# Fitting a minibinder to a RusA family nuclease

An exposed helix poses a chemical problem for a binder: its nonpolar groups favor burial, while the polar groups among them need water or a hydrogen-bonding partner. The target here, a bacterial RusA family crossover junction endodeoxyribonuclease, presented such a helix, with a loop and a strand nearby.

Target sequence: MIEFTIPGEPTGKARPVVTKTGAFTPKKTVLYENLVKTVYSGEILDGFLEANIKAYYAIPKSKPKNKKELMKQGVIRPDKKPDCDNVAKIILDALNGIAYADDKQVVRLTVEKWYSDKPRVEVVLSSVLGRCVFNDH

Starting minibinder, 64 residues: EERYVIEFEDEKKEGRIEIYPLGNKRAEIIAYDGNEPKYETKAKFEQAFLVAEILKELILLEEQ

Modelled complex:
């Protein structure tokens, strides 16, 4: 089991900008992907994996104090972008060749969106033990 | 308290990165937008300056 935290507000994979000569990825997306790769401190994991992702969004400054307290308590959840799938996509893609050879190794994925005074993404990668079944034939 | 400080600025924005060596080859990194702590994380000390560079670029990318 490997735990790590990506600092800063959750970031999703931006749509590539397509031009006549090709497509390119916005600078913020590239920087965030590099941040994910760099803060990962574990070894390369083999086999089947489970990923648990908790995304903590910044509490909007414009909200009344009572709403901010409900957000801190988890009563009010984020209903803004990036969505759960986009949060997972950028993180799991960035970890290819870093935490695992290929993110197809991830066979269970849980993503949760929360508000917090400390915007960040907490990630847990765990091994899911499988068996070779050749003995059954 | 032992630390490394990287100050940065451009035309409209300034800040700094503080790197605090921790035991066991680790570091705590705090990135400031002006005097406001914007990012806080821990990493391997050997990666700390690379993390700092990325956080600096993220701060400079933001409009204020």
């Amino acid at each position: 089991m490997i735990e790590f935290t990506i600092p800063g507000e959750p970031t999703g994979k931006a749509r590539p900008v397509v031009t006549k000569t090709g497509a390119f990825t916005p600078k913020k997306t590239v920087l965030y992907e590099n941040l994910v790769k760099t803060v990962y401190s574990g070894e390369i994991l083999d086999g089947f994996l489970e990923a648990n992702i908790k995304a903590y969004y910044a509490i909007p400054k414009s909200k009344p104090k009572n709403k901010k307290e409900l957000m801190k308590q988890g009563v009010i959840r984020p209903d803004k972008k990036p969505d759960c799938d986009n949060v997972a996509k950028i993180i799991l893609d960035a970890l290819n060749g870093i935490a695992y050879a290929d993110d197809k190794q991830v066979v269970r994925l849980t993503v949760e969106k929360w508000y917090s005074d400390k915007p960040r993404v907490e990630v847990v990668l765990s091994s899911v033990l499988g068996r070779c079944v050749f003995n059954d034939h | 308290e032992e630390r490394y400080v990287i100050e940065f600025e451009d035309e409209k924005k300034e800040g700094r990165i503080e790197i605090y060596p921790l035991g066991n080859k680790r570091a705590e990194i705090i990135a400031y937008d002006g005097n406001e702590p914007k990012y806080e994380t821990k990493a391997k000390f050997e990666q700390a300056f690379l993390v700092a560079e990325i956080l600096k670029e993220l701060i400079l990318l933001e409009e204020q």

No binder was made or tested; all structures and binding effects were computed.

The binder's helix lay along the target's helix from K27 to T38, while its fourth strand met target P7, G8 and S41. Each mutant was built from, and compared with, the best design so far.

## 1. L55M/E57I/L61N

In the binder's helix, L55 touched target L35, E57 touched target L31 and formed a salt bridge with K27, and L61 lay against target K27 and K28. The triple mutant was predicted to be a far looser binder than the starting design. It could not be placed reliably on the target. Losing a charge pair and a nonpolar contact together may explain this.

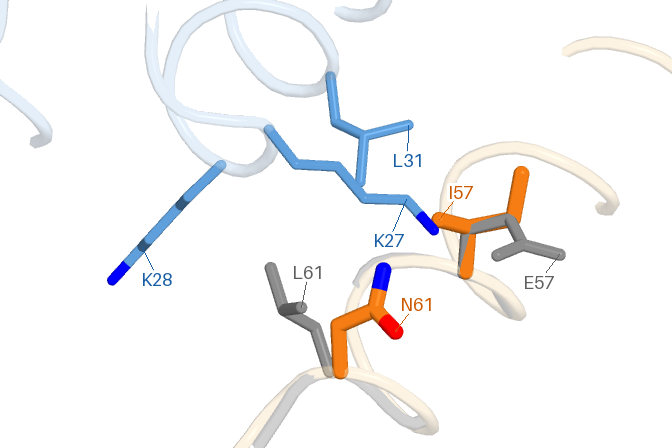
L61N and E57I are overlaid on the earlier pose near target K27, K28 and L31, with old side chains gray, new ones orange and target residues blue. These views use one predicted model apiece and draw its polar contacts as dashes; the discussion ignores those that don't recur across predictions.

## 2. L50R

Binder L50, also helical, rested against target T38. Following L50R, the modelled complex showed improved binding, and the mutation was kept. Arginine preserved the contact and added a hydrogen bond to T38. Its long stem and polar tip probably suited threonine, which carries both a methyl and a hydroxyl group.

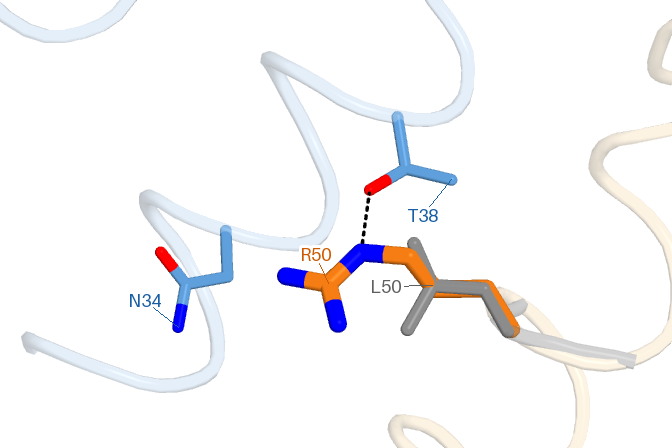
L50R is shown with target N34 and T38.

## 3. E36Q/V51F/L58K

Binder E36 grazed target K61, while the helical V51 and L58 touched target T38 and L31, respectively. Calculation suggested much poorer binding for this mutant. No dependable pose emerged. Phenylalanine may have crowded T38, or lysine may have brought charge against the nonpolar L31.

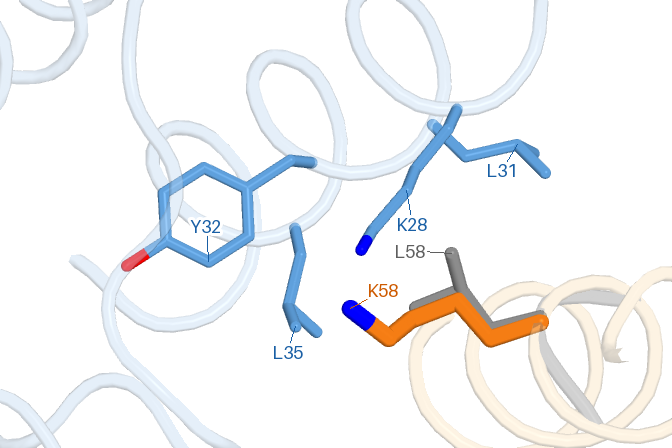
L58K is overlaid on the earlier pose beside target K28, L31, Y32 and L35.

## 4. E36M/L61G

These mutations replaced binder E36, marginally in contact with target K61, and binder L61, which covered target K27 and K28. The result was a looser predicted binder than the best design so far. Neither new residue held a contact. Glycine was the likelier cause, since it offers nothing to the lysines' hydrocarbon stems and tends to destabilize helices.

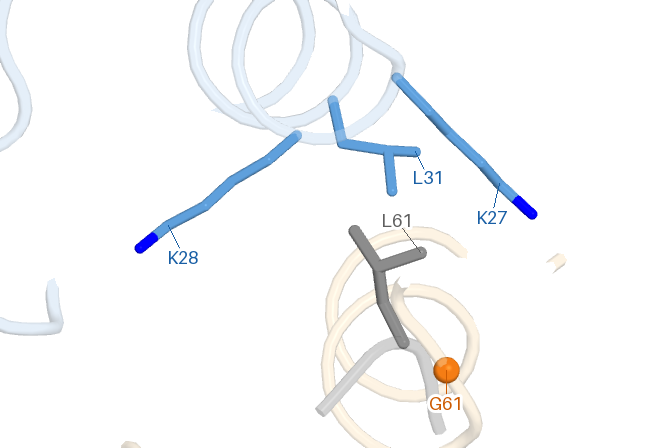
L61G is shown with target K27, K28 and L31.

## 5. E9R/T41V/Q47R

Binder E9 lay outside the interface. T41, on the fourth strand, touched target P7 and hydrogen-bonded to the backbone of T5, while the helical Q47 touched target T38. With these mutations the complex showed improved computed binding, and all three were carried forward.

R9 made no contact, and V41 kept only P7. R47 still touched T38 and added hydrogen bonds to the backbone of target T38 and Y40, while binder E40 gained a salt bridge with target K118. Arginine suits the free carbonyls at a helix end, so R47 plausibly contributed, although its effect was not isolated.

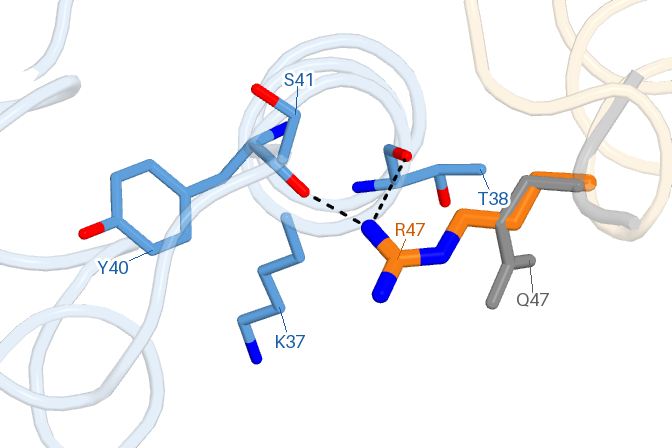
Q47R is shown with target K37, T38, Y40 and S41.

## 6. V41I

Binder V41 sat against target P7. Evaluation of V41I suggested poorer binding. Isoleucine still touched P7, and binder R47 reached target S41, but binder V51 lost target T38 and the E40 salt bridge disappeared. The extra carbon may have nudged the binder out of its seat.

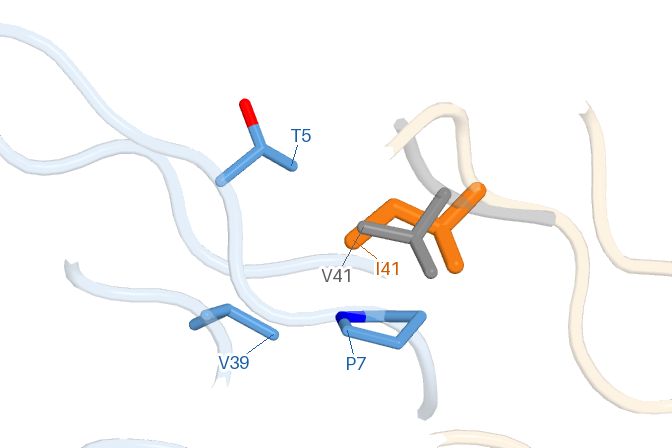
V41I is shown with target T5, P7 and V39.

## 7. E40V/V51A/L58V

Binder E40 paired with target K118, V51 touched target T38, and L58 touched target L31. The mutant was expected to bind far more loosely than the best design so far. Its position on the target was uncertain. Shortening two helical side chains probably weakened the packing, and the charge pair was removed as well.

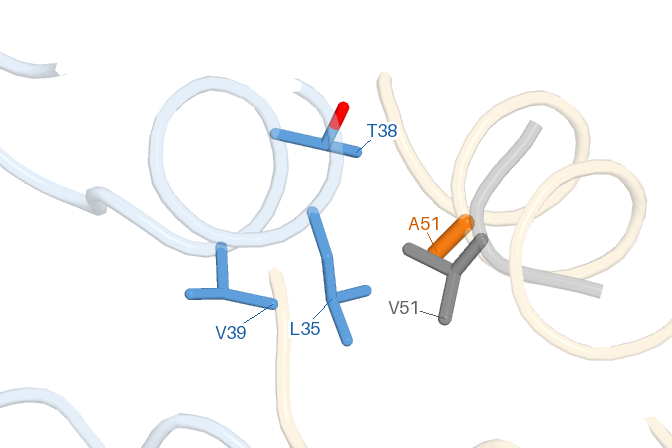
V51A is shown with target L35, T38 and V39.

## 8. E1Q/K44L

Binder E1 had no lasting contact, while K44, on the fourth strand, touched target S41. Following these mutations, predicted binding improved, and both were retained. Q1 stayed free and L44 kept the S41 contact, while the E40 salt bridge was lost. Leucine may be cheaper to shield from water than lysine, but the contacts alone did not explain the gain.

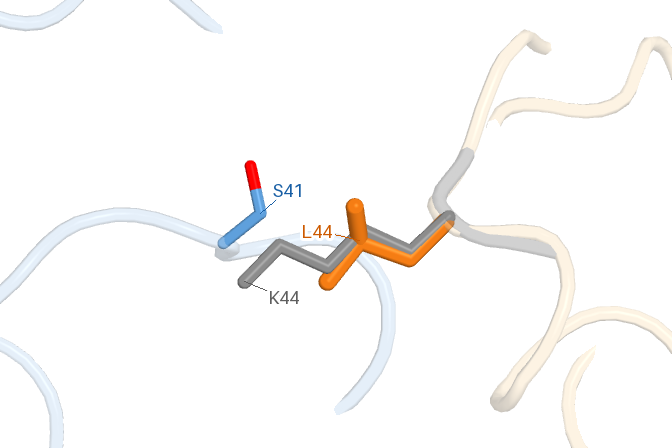
K44L is shown with target S41.

## 9. K25G

Binder K25 lay in a loop outside the interface. Modelling K25G suggested essentially unchanged binding, and it was not kept. Glycine made no contact. The salt bridge from binder E40 to target K118 returned without evident benefit, implying that it mattered little.

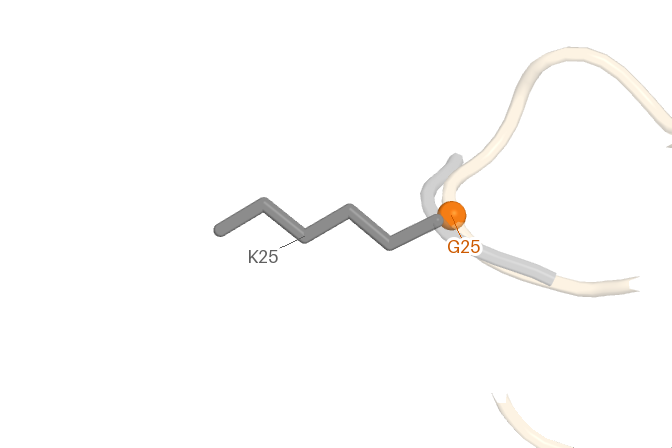
K25G is shown with no target residue close enough to draw.

## 10. E14K/G23K/E46S

Binder E14 and G23, on the second strand, and E46, in the helix, had no steady target partners. The mutant was predicted to bind about as tightly as the best design so far, which remained in place. The replacements also made no contacts, so the added positive charge apparently had little to act on.

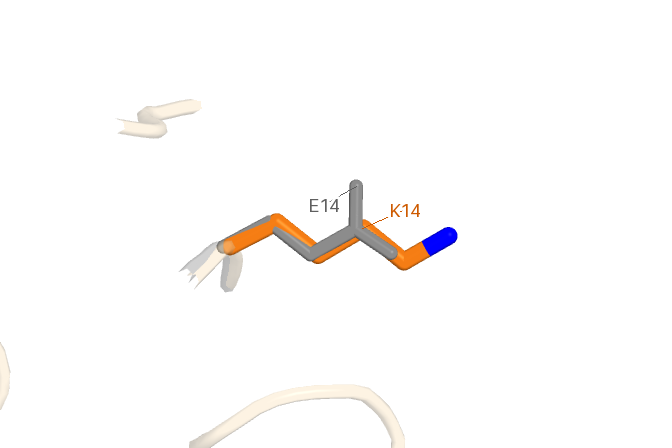
E14K is shown without any nearby target residue.

## 11. E14K

This mutation alone reversed the charge at binder position 14, outside the interface. The complex showed practically unchanged computed binding, and E14 was retained. The lysine again found no partner.

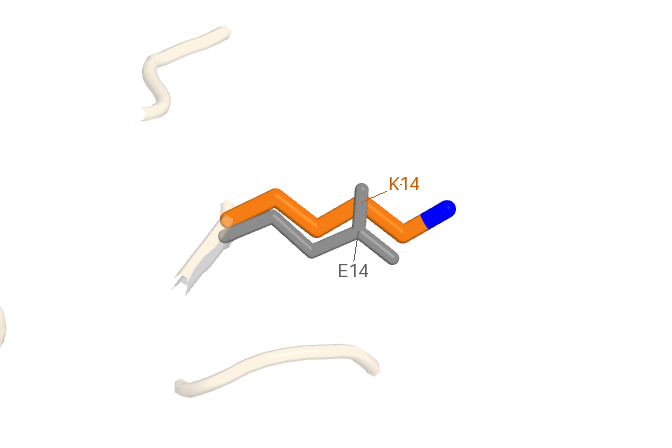
E14K is shown with the target out of range.

## 12. V41T/R50E/I54L

Binder V41 touched target P7, R50 touched target T38, and the helical I54 spanned target L31, N34 and L35. Calculation suggested poorer binding for this combination.

T41 regained its hydrogen bond to target T5 and the E40 salt bridge returned. E50 still touched T38, but L54 lost L31. The altered branching at 54 or the charge reversal at 50 may have outweighed the recovered bonds.

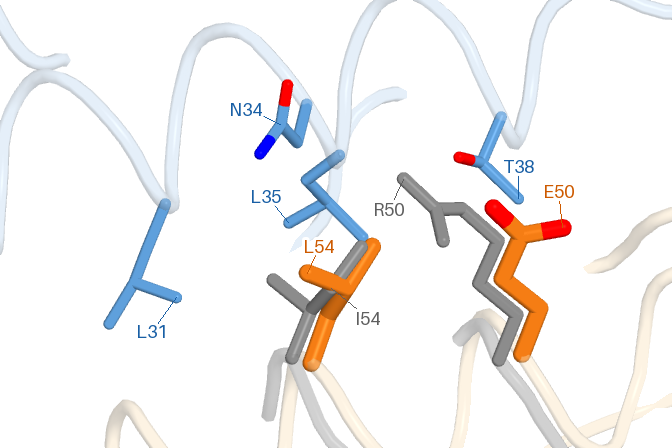
I54L and R50E are shown with target L31, N34, L35 and T38.

## 13. R47M/I54S/E57Q

Binder R47 bonded to the backbone of target T38 and Y40, I54 covered target L31, N34 and L35, and E57 now touched only target L31. The mutant was a far looser predicted binder than the best design so far.

M47 merely brushed T38, S54 kept only L35, and Q57 stayed on L31. Binder R50 lost T38, although V51 and L61 picked up target V39 and L31, respectively. Losing both the backbone hydrogen bonds and the broad nonpolar cover probably explained the decline.

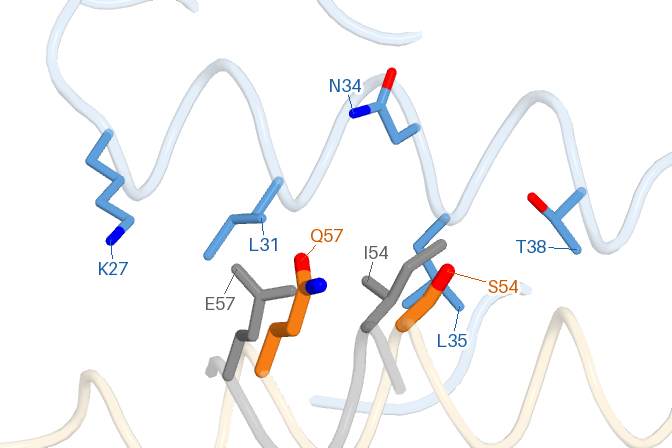
I54S and E57Q are shown with target K27, L31, N34, L35 and T38.

## 14. E63P

Binder E63 lay in the tail, with no steady contact. Following E63P, modelled binding was about the same, and the mutation was set aside. Proline made no contact either, and was probably tolerated because it lay beyond the helix.

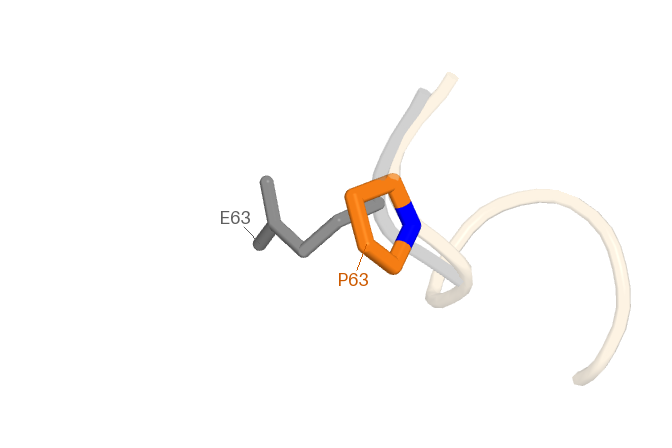
E63P is shown with no target residue nearby.

## 15. N24G/P37V

Neither binder N24, in a loop, nor P37, on the fourth strand, engaged the target. Prediction suggested little change in binding, and the pair was not adopted. Both replacements stayed clear of the target, so any change in flexibility apparently spared the interface.

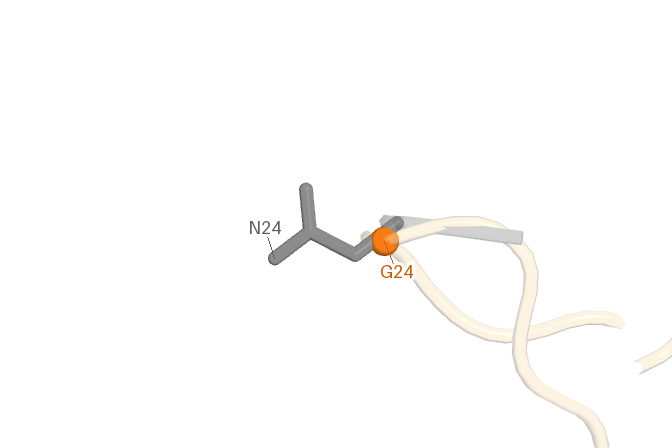
N24G is shown with no target residue in range.

## 16. E14K/E46S/E53D

Binder E14 and the helical E46 and E53 all lacked steady contacts. The mutant was expected to bind about as tightly as the best design so far, and did not replace it. None of the new residues engaged the target, which probably explained the tolerance.

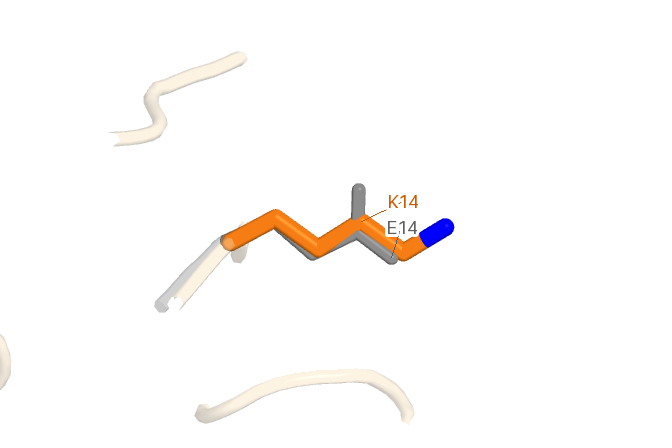
E14K is shown without neighboring target residues.

## What the target favors

The best design overall was mutant 8, carrying E1Q/E9R/T41V/K44L/Q47R/L50R. Its interface was modelled with confidence, and its predicted binding was far better than that of the starting design.

Final sequence: QERYVIEFRDEKKEGRIEIYPLGNKRAEIIAYDGNEPKYEVKALFERAFRVAEILKELILLEEQ

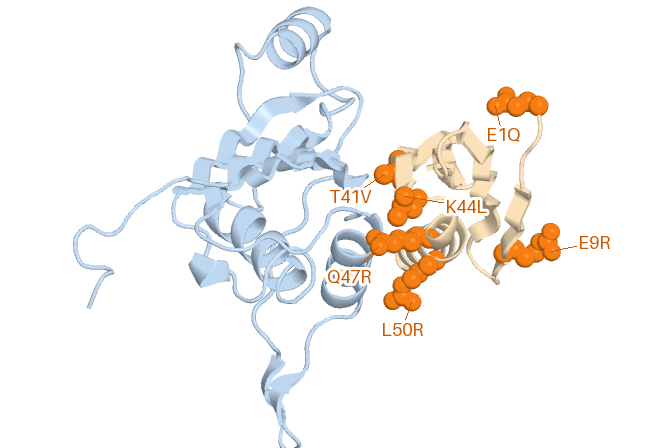
The final complex is shown with the target pale blue, the binder pale orange and side chains that differ from the start as orange spheres.

The predictions favored an aliphatic stripe along the binder's helix: V51 on target T38, I54 across L31, N34 and L35, L55 on L35, L58 on L31, and L61 on K27 and K28. Binder E57 bordered it at target L31. Mutants that resized this stripe or made it polar fared worse, although each carried several mutations.

Near the end of the target's helix, the predictions favored arginine at binder positions 47 and 50. R47 bonded to the target backbone, while R50 rested on T38, its earlier hydrogen bond no longer evident. On the binder's strand, the preferred design had Y39 over target P7 and G8, a compact valine at 41 against P7, and leucine at 44 against S41.

The models argued against enlarging residue 41 to isoleucine or disturbing the aliphatic stripe, and showed little to gain from the salt bridge to target K118 or from mutations confined to positions outside the interface.